Side-chain requirements of a minibinder against an Aequorivita ester cyclase

The starting design is a helical minibinder of 89 residues directed at an ester cyclase from Aequorivita. All structures and binding outcomes described here come from computation, not experiment.

Target sequence: MVDLNISYLERKIIMSKERNIQAQETFGDAVNSGNLENIRGVVSENVKDHDPAEIQGKGAQGFIDFFSMMRKAFPDFKVDVKHMVTDEENVSFAYTASGTHKGNFMGISPTGKSFQVRGMQISRFEDGKLIERWGSTDELGILKQLGFDPTS

Starting binder sequence: LEKEMNEFKAIAYYFVGKQLKRYKEAGNEEGIYKLLKTVARSAYNEFKDYLTYEEAADFIIEIFPSYKEILEEIKKELAKEEKKEKKKQ

The binder lies mainly on its first helix, which crosses the target's Met106 to Ser109 loop, the helical residues Leu140 and Leu143, and the loop running from Phe148 to Thr151. The binder's third helix also meets target Gly107, and the loop after it reaches target Ile55. Each candidate is made from, and compared with, the incumbent, the best design so far. Edits always name binder residues.

1. Asn6Phe replaces a first-helix residue that packs against target Ile108, Ser109 and Phe148 and hydrogen-bonds to the Ser109 backbone. The edit is predicted to render the binder less potent. No reliable pose emerges, but a phenyl ring cannot supply the amide's hydrogen bond and may be too bulky here.

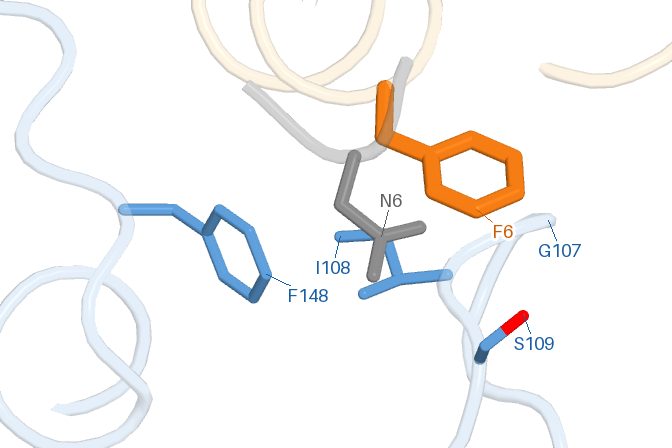
Asn6Phe near target Gly107, Ile108, Ser109 and Phe148, with the old side chain in gray, the new one in orange and target residues in blue. In every panel, a dashed line is a polar contact in that particular model; some don't hold up in repeat predictions, and the text doesn't count them.

2. Glu62Leu + Pro65Val alters the third helix, where Glu62 shares a main-chain hydrogen bond with target Gly107, and the following loop, where Pro65 rests on target Ile55. Swapping in the pair is expected to leave a weaker binder. The model cannot place it confidently. Losing proline's rigidity could loosen the loop, although the two effects cannot be separated.

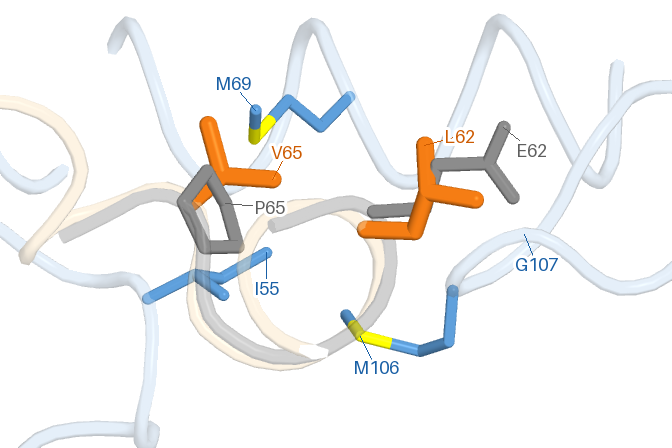
Glu62Leu + Pro65Val with target Ile55, Met69, Met106 and Gly107.

3. Tyr14Met exchanges a first-helix ring lying against target Leu140, Leu143 and Pro150. The computed binding call is a loss, and the pose is uncertain. Methionine is hydrophobic too, but its flexible chain probably covers this patch less well than a broad, rigid ring.

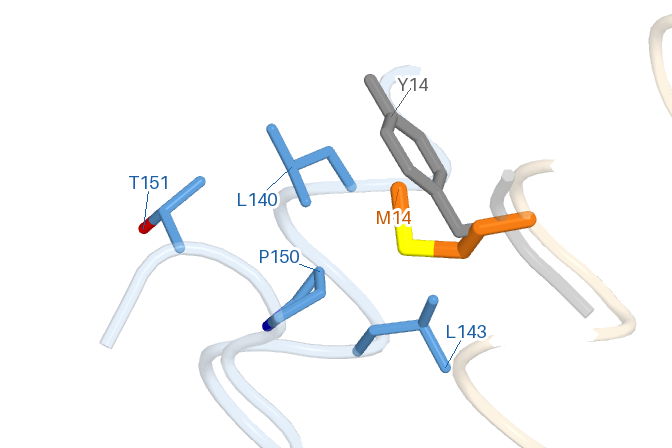
Tyr14Met with target Leu140, Leu143, Pro150 and Thr151.

4. Glu25Lys reverses a first-helix charge that has no persistent contact with the target. The edit renders the binder neither more nor less potent in the prediction, so the incumbent stays. Lysine likewise stays clear of the target, which plausibly explains the indifference.

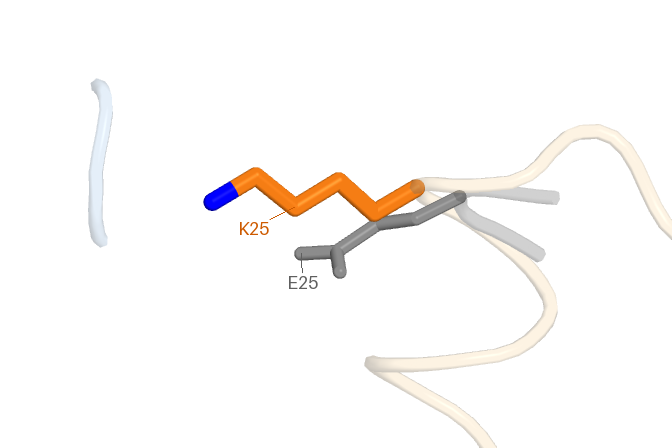
Glu25Lys, with no target residue near enough to draw.

5. Leu51Met changes a loop residue that also lacks a steady target contact. Methionine is expected to leave an about equally good binder and is not kept. It finds no lasting partner either, as might be expected of a conservative exchange outside the interface.

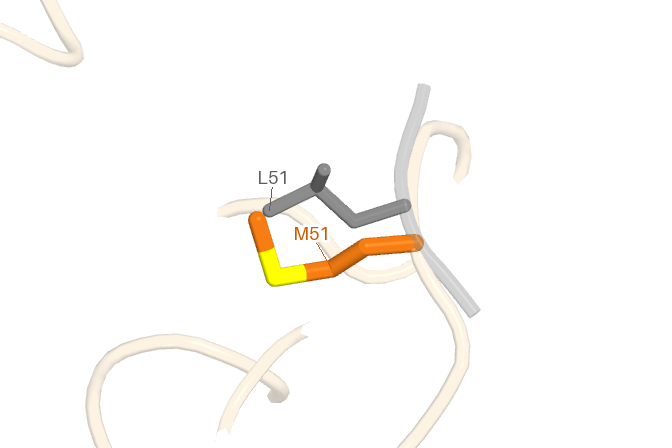
Leu51Met, with no target residue within drawing range.

6. Ile11Val shortens a first-helix side chain that packs against target Pro150. The predicted call is essentially no change, and isoleucine remains. Valine still meets Pro150, suggesting that the extra carbon adds little.

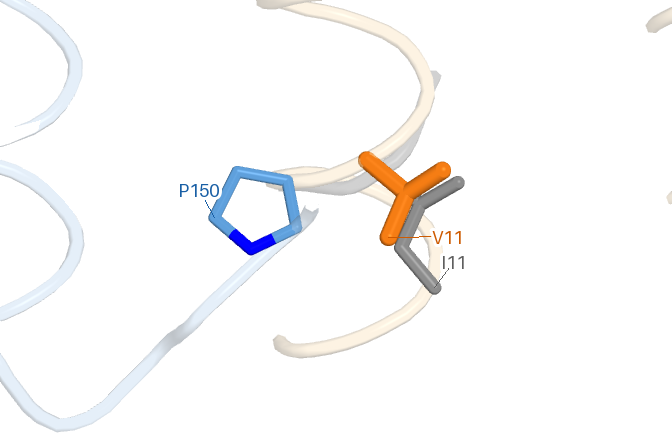
Ile11Val beside target Pro150.

7. Lys9Ala trims a first-helix residue that touches target Gly107 and Ile108 and hydrogen-bonds to the Gly107 backbone. The edit renders the binder more potent in the model, and this candidate becomes the incumbent. Alanine retains only the packing on Gly107, but binder Ile63 now meets target Met106, and binder Ser66 hydrogen-bonds to the backbone of target Glu54. Removing the long side chain may let the third helix and its loop settle closer, outweighing the lost bond.

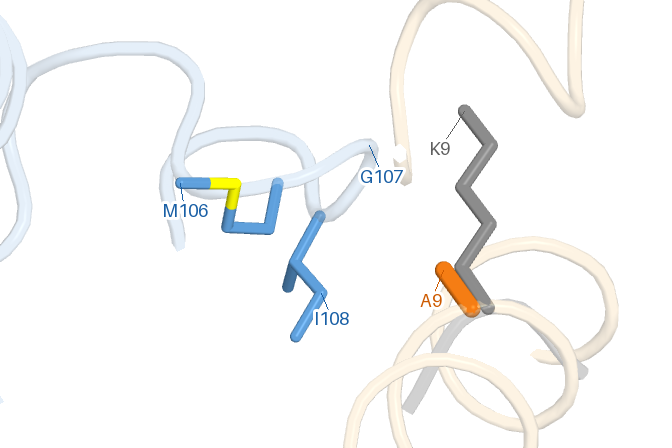
Lys9Ala with target Met106, Gly107 and Ile108.

8. Glu7Gln + Glu62Gln converts two acids to amides: Glu7, in the first helix, lies on target Phe148, while Glu62 makes the main-chain bond to target Gly107. Swapping in both is predicted to leave a much stronger binder, and they join Lys9Ala in the incumbent. The old contacts persist, Gln7 adds a hydrogen bond to the backbone of target Asp149, and binder Tyr13 now reaches target Glu139. An amide can donate a hydrogen bond where a carboxylate cannot, and shedding negative charge may suit a site containing acidic residues. Neither edit is tested alone, so the credit belongs to the pair.

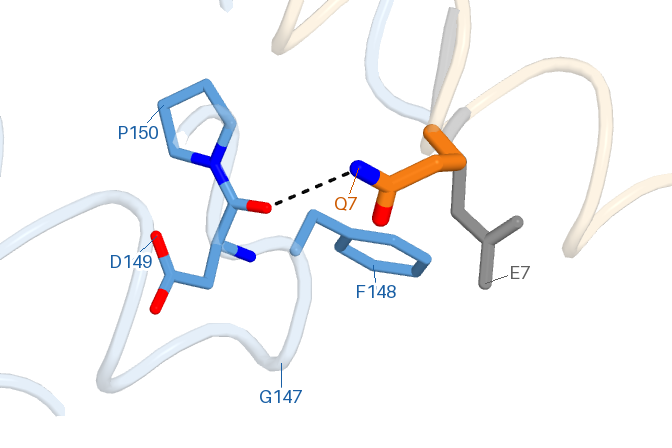
Glu7Gln with target Gly147, Phe148, Asp149 and Pro150.

9. Tyr13Phe + Tyr14His changes adjacent first-helix rings. In the incumbent, Tyr13 packs against target Met106 and Glu139 and hydrogen-bonds to the latter, while Tyr14 covers target Leu140, Leu143 and Pro150. The computed call is a large loss, with no dependable pose. Phenylalanine lacks the hydroxyl for that bond, and histidine offers the hydrophobic patch a smaller, more polar ring; either or both could be responsible.

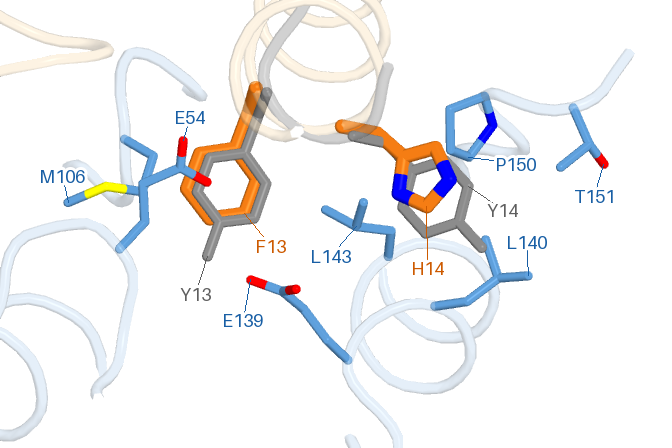
Tyr13Phe + Tyr14His with target Glu54, Met106, Glu139, Leu140, Leu143, Pro150 and Thr151.

10. Tyr13Trp + Pro65Asp enlarges the ring beside target Met106 and Glu139 and replaces the proline on target Ile55. The pair is predicted to render the binder far less potent. Tryptophan extends its packing to target Phe105 and Leu143 but loses the Glu139 hydrogen bond. Asp65 only grazes target Glu54 and Ile55, and binder Ser66 loses its backbone bond to Glu54. Binder Asn6 gains a bond to target Ser109 and binder Ala10 reaches target Leu143, evidently without compensating. The missing bonds and an acid placed near Glu54 may all contribute.

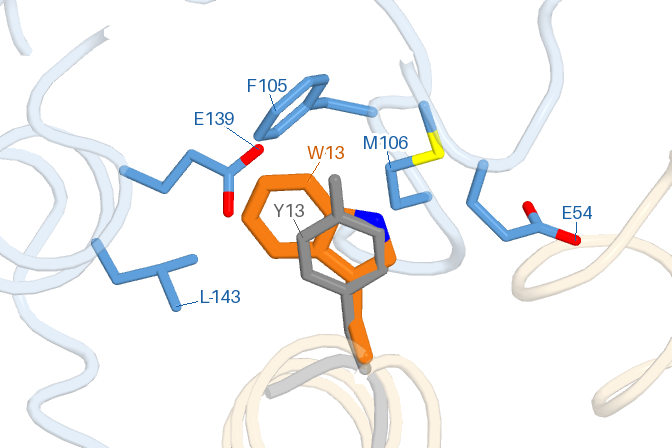
Tyr13Trp with target Glu54, Phe105, Met106, Glu139 and Leu143.

11. Tyr13His alone replaces the residue that packs on target Met106 and bonds to Glu139. Histidine is expected to leave a much weaker binder, and its placement is unresolved. Although it can donate a hydrogen bond, it may be too short to reach Glu139. Every replacement tried here lacks tyrosine's distal hydroxyl, but only this candidate isolates the position.

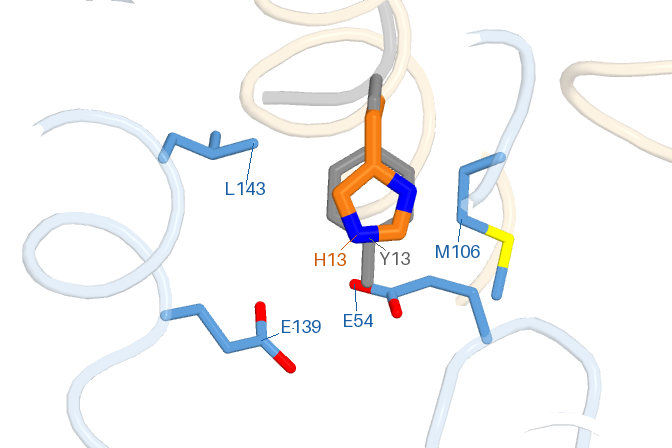
Tyr13His with target Glu54, Met106, Glu139 and Leu143.

12. Glu2Phe + Phe15Leu edits two first-helix residues, Glu2 resting on target Ser109 and Phe15 on target Pro150 and Thr151. The predicted call is a heavy loss, without a trustworthy pose. Leucine may cover the proline less well than an aromatic face, or phenylalanine may suit the polar serine poorly; the pair does not distinguish these explanations.

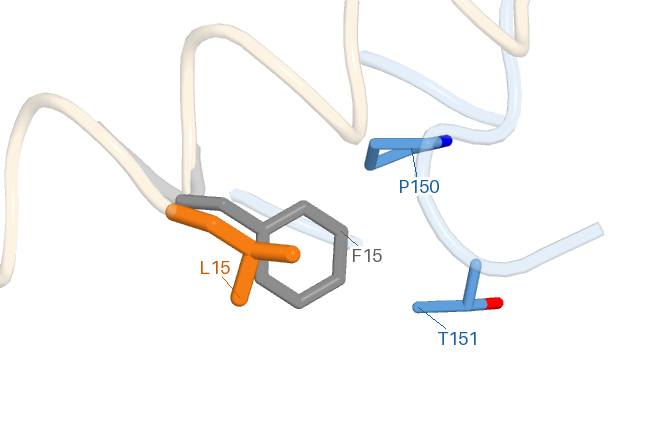
Phe15Leu with target Pro150 and Thr151, the variant superimposed on the earlier design's pose.

13. Lys3Ile replaces a first-helix residue that only brushes target Phe148. The edit renders the binder about as potent as before in the model and is not retained. Isoleucine makes equally marginal contact, so its hydrophobicity probably goes unused.

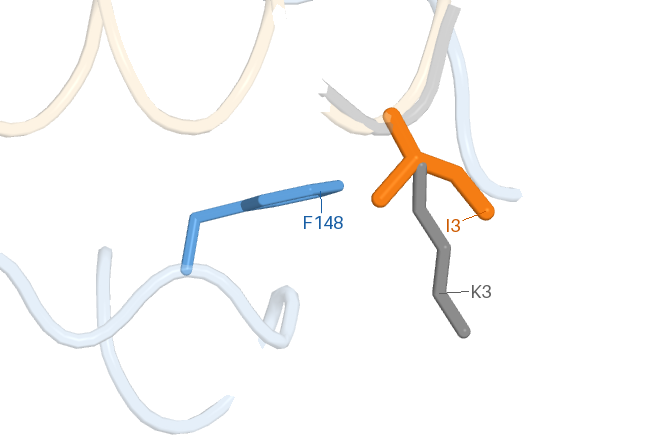
Lys3Ile near target Phe148.

14. Lys21Phe changes a first-helix residue that scarcely reaches target Pro52. Swapping in phenylalanine is predicted to leave a far weaker binder. The ring does pack on Pro52, but binder Gln7 no longer packs on target Phe148, and binder Ser66 loses both its packing and its backbone bond with target Glu54. The new contact seems to shift the binder at the expense of more useful ones.

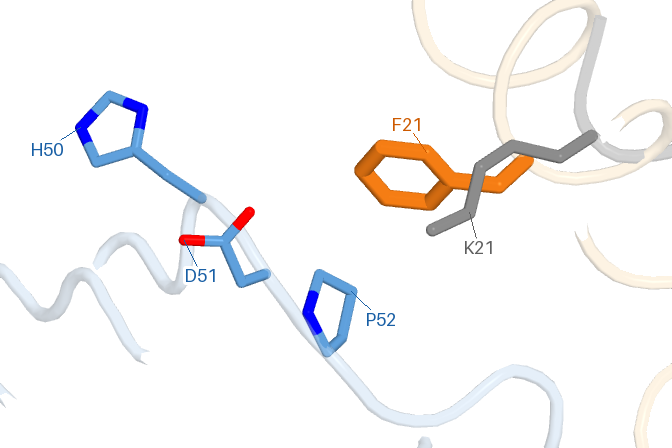
Lys21Phe with target His50, Asp51 and Pro52.

15. Asn6Leu replaces the amide that sits among target Ile108, Ser109 and Phe148 and bonds to the Ser109 backbone. The computed call is a large loss, and no convincing pose is found. Since leucine is near asparagine in size, the missing polar group explains both this result and that of Asn6Phe better than bulk alone.

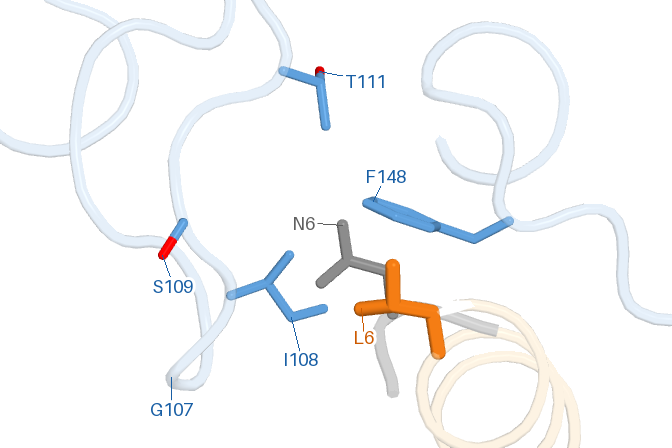
Asn6Leu with target Gly107, Ile108, Ser109, Thr111 and Phe148.

The best design overall is candidate 8, carrying Glu7Gln + Lys9Ala + Glu62Gln. Its interface is confidently modelled, and it is predicted to bind far better than the starting design.

Final binder sequence: LEKEMNQFAAIAYYFVGKQLKRYKEAGNEEGIYKLLKTVARSAYNEFKDYLTYEEAADFIIQIFPSYKEILEEIKKELAKEEKKEKKKQ

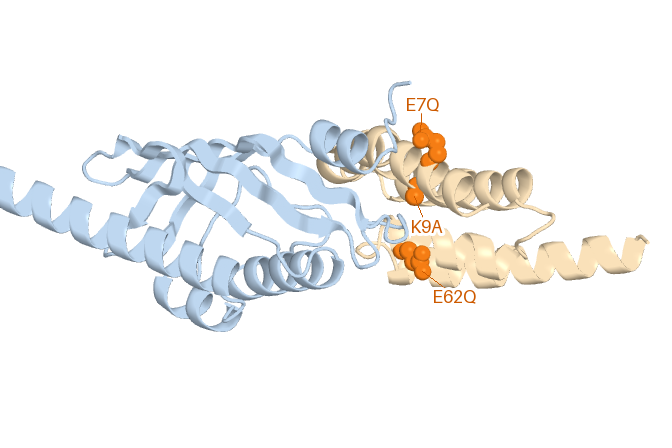
The final complex, with the target in pale blue, the binder in pale orange and side chains that differ from the start as orange spheres.

Against this target, the predictions favor a first helix that combines hydrophobic packing with well-placed hydrogen bonds. They favor binder Asn6 against the target's Ser109 backbone, Tyr13 between target Met106 and Glu139, and Tyr14 over target Leu140, Leu143 and Pro150. Binder position 9 does better small, and glutamines at 7 and 62 together do better than glutamates. Position 11 accepts isoleucine or valine, while positions 3, 25 and 51 tolerate the exchanges tried. Binder Glu2, Phe15 and Pro65 are prudent to keep, though they are changed only in pairs, as is the loop geometry that holds binder Ser66 against target Glu54. The predictions disfavor hydrophobic replacements for Asn6, substitutes for either interface tyrosine, and a bulky ring at position 21 that gains a peripheral contact while costing established ones.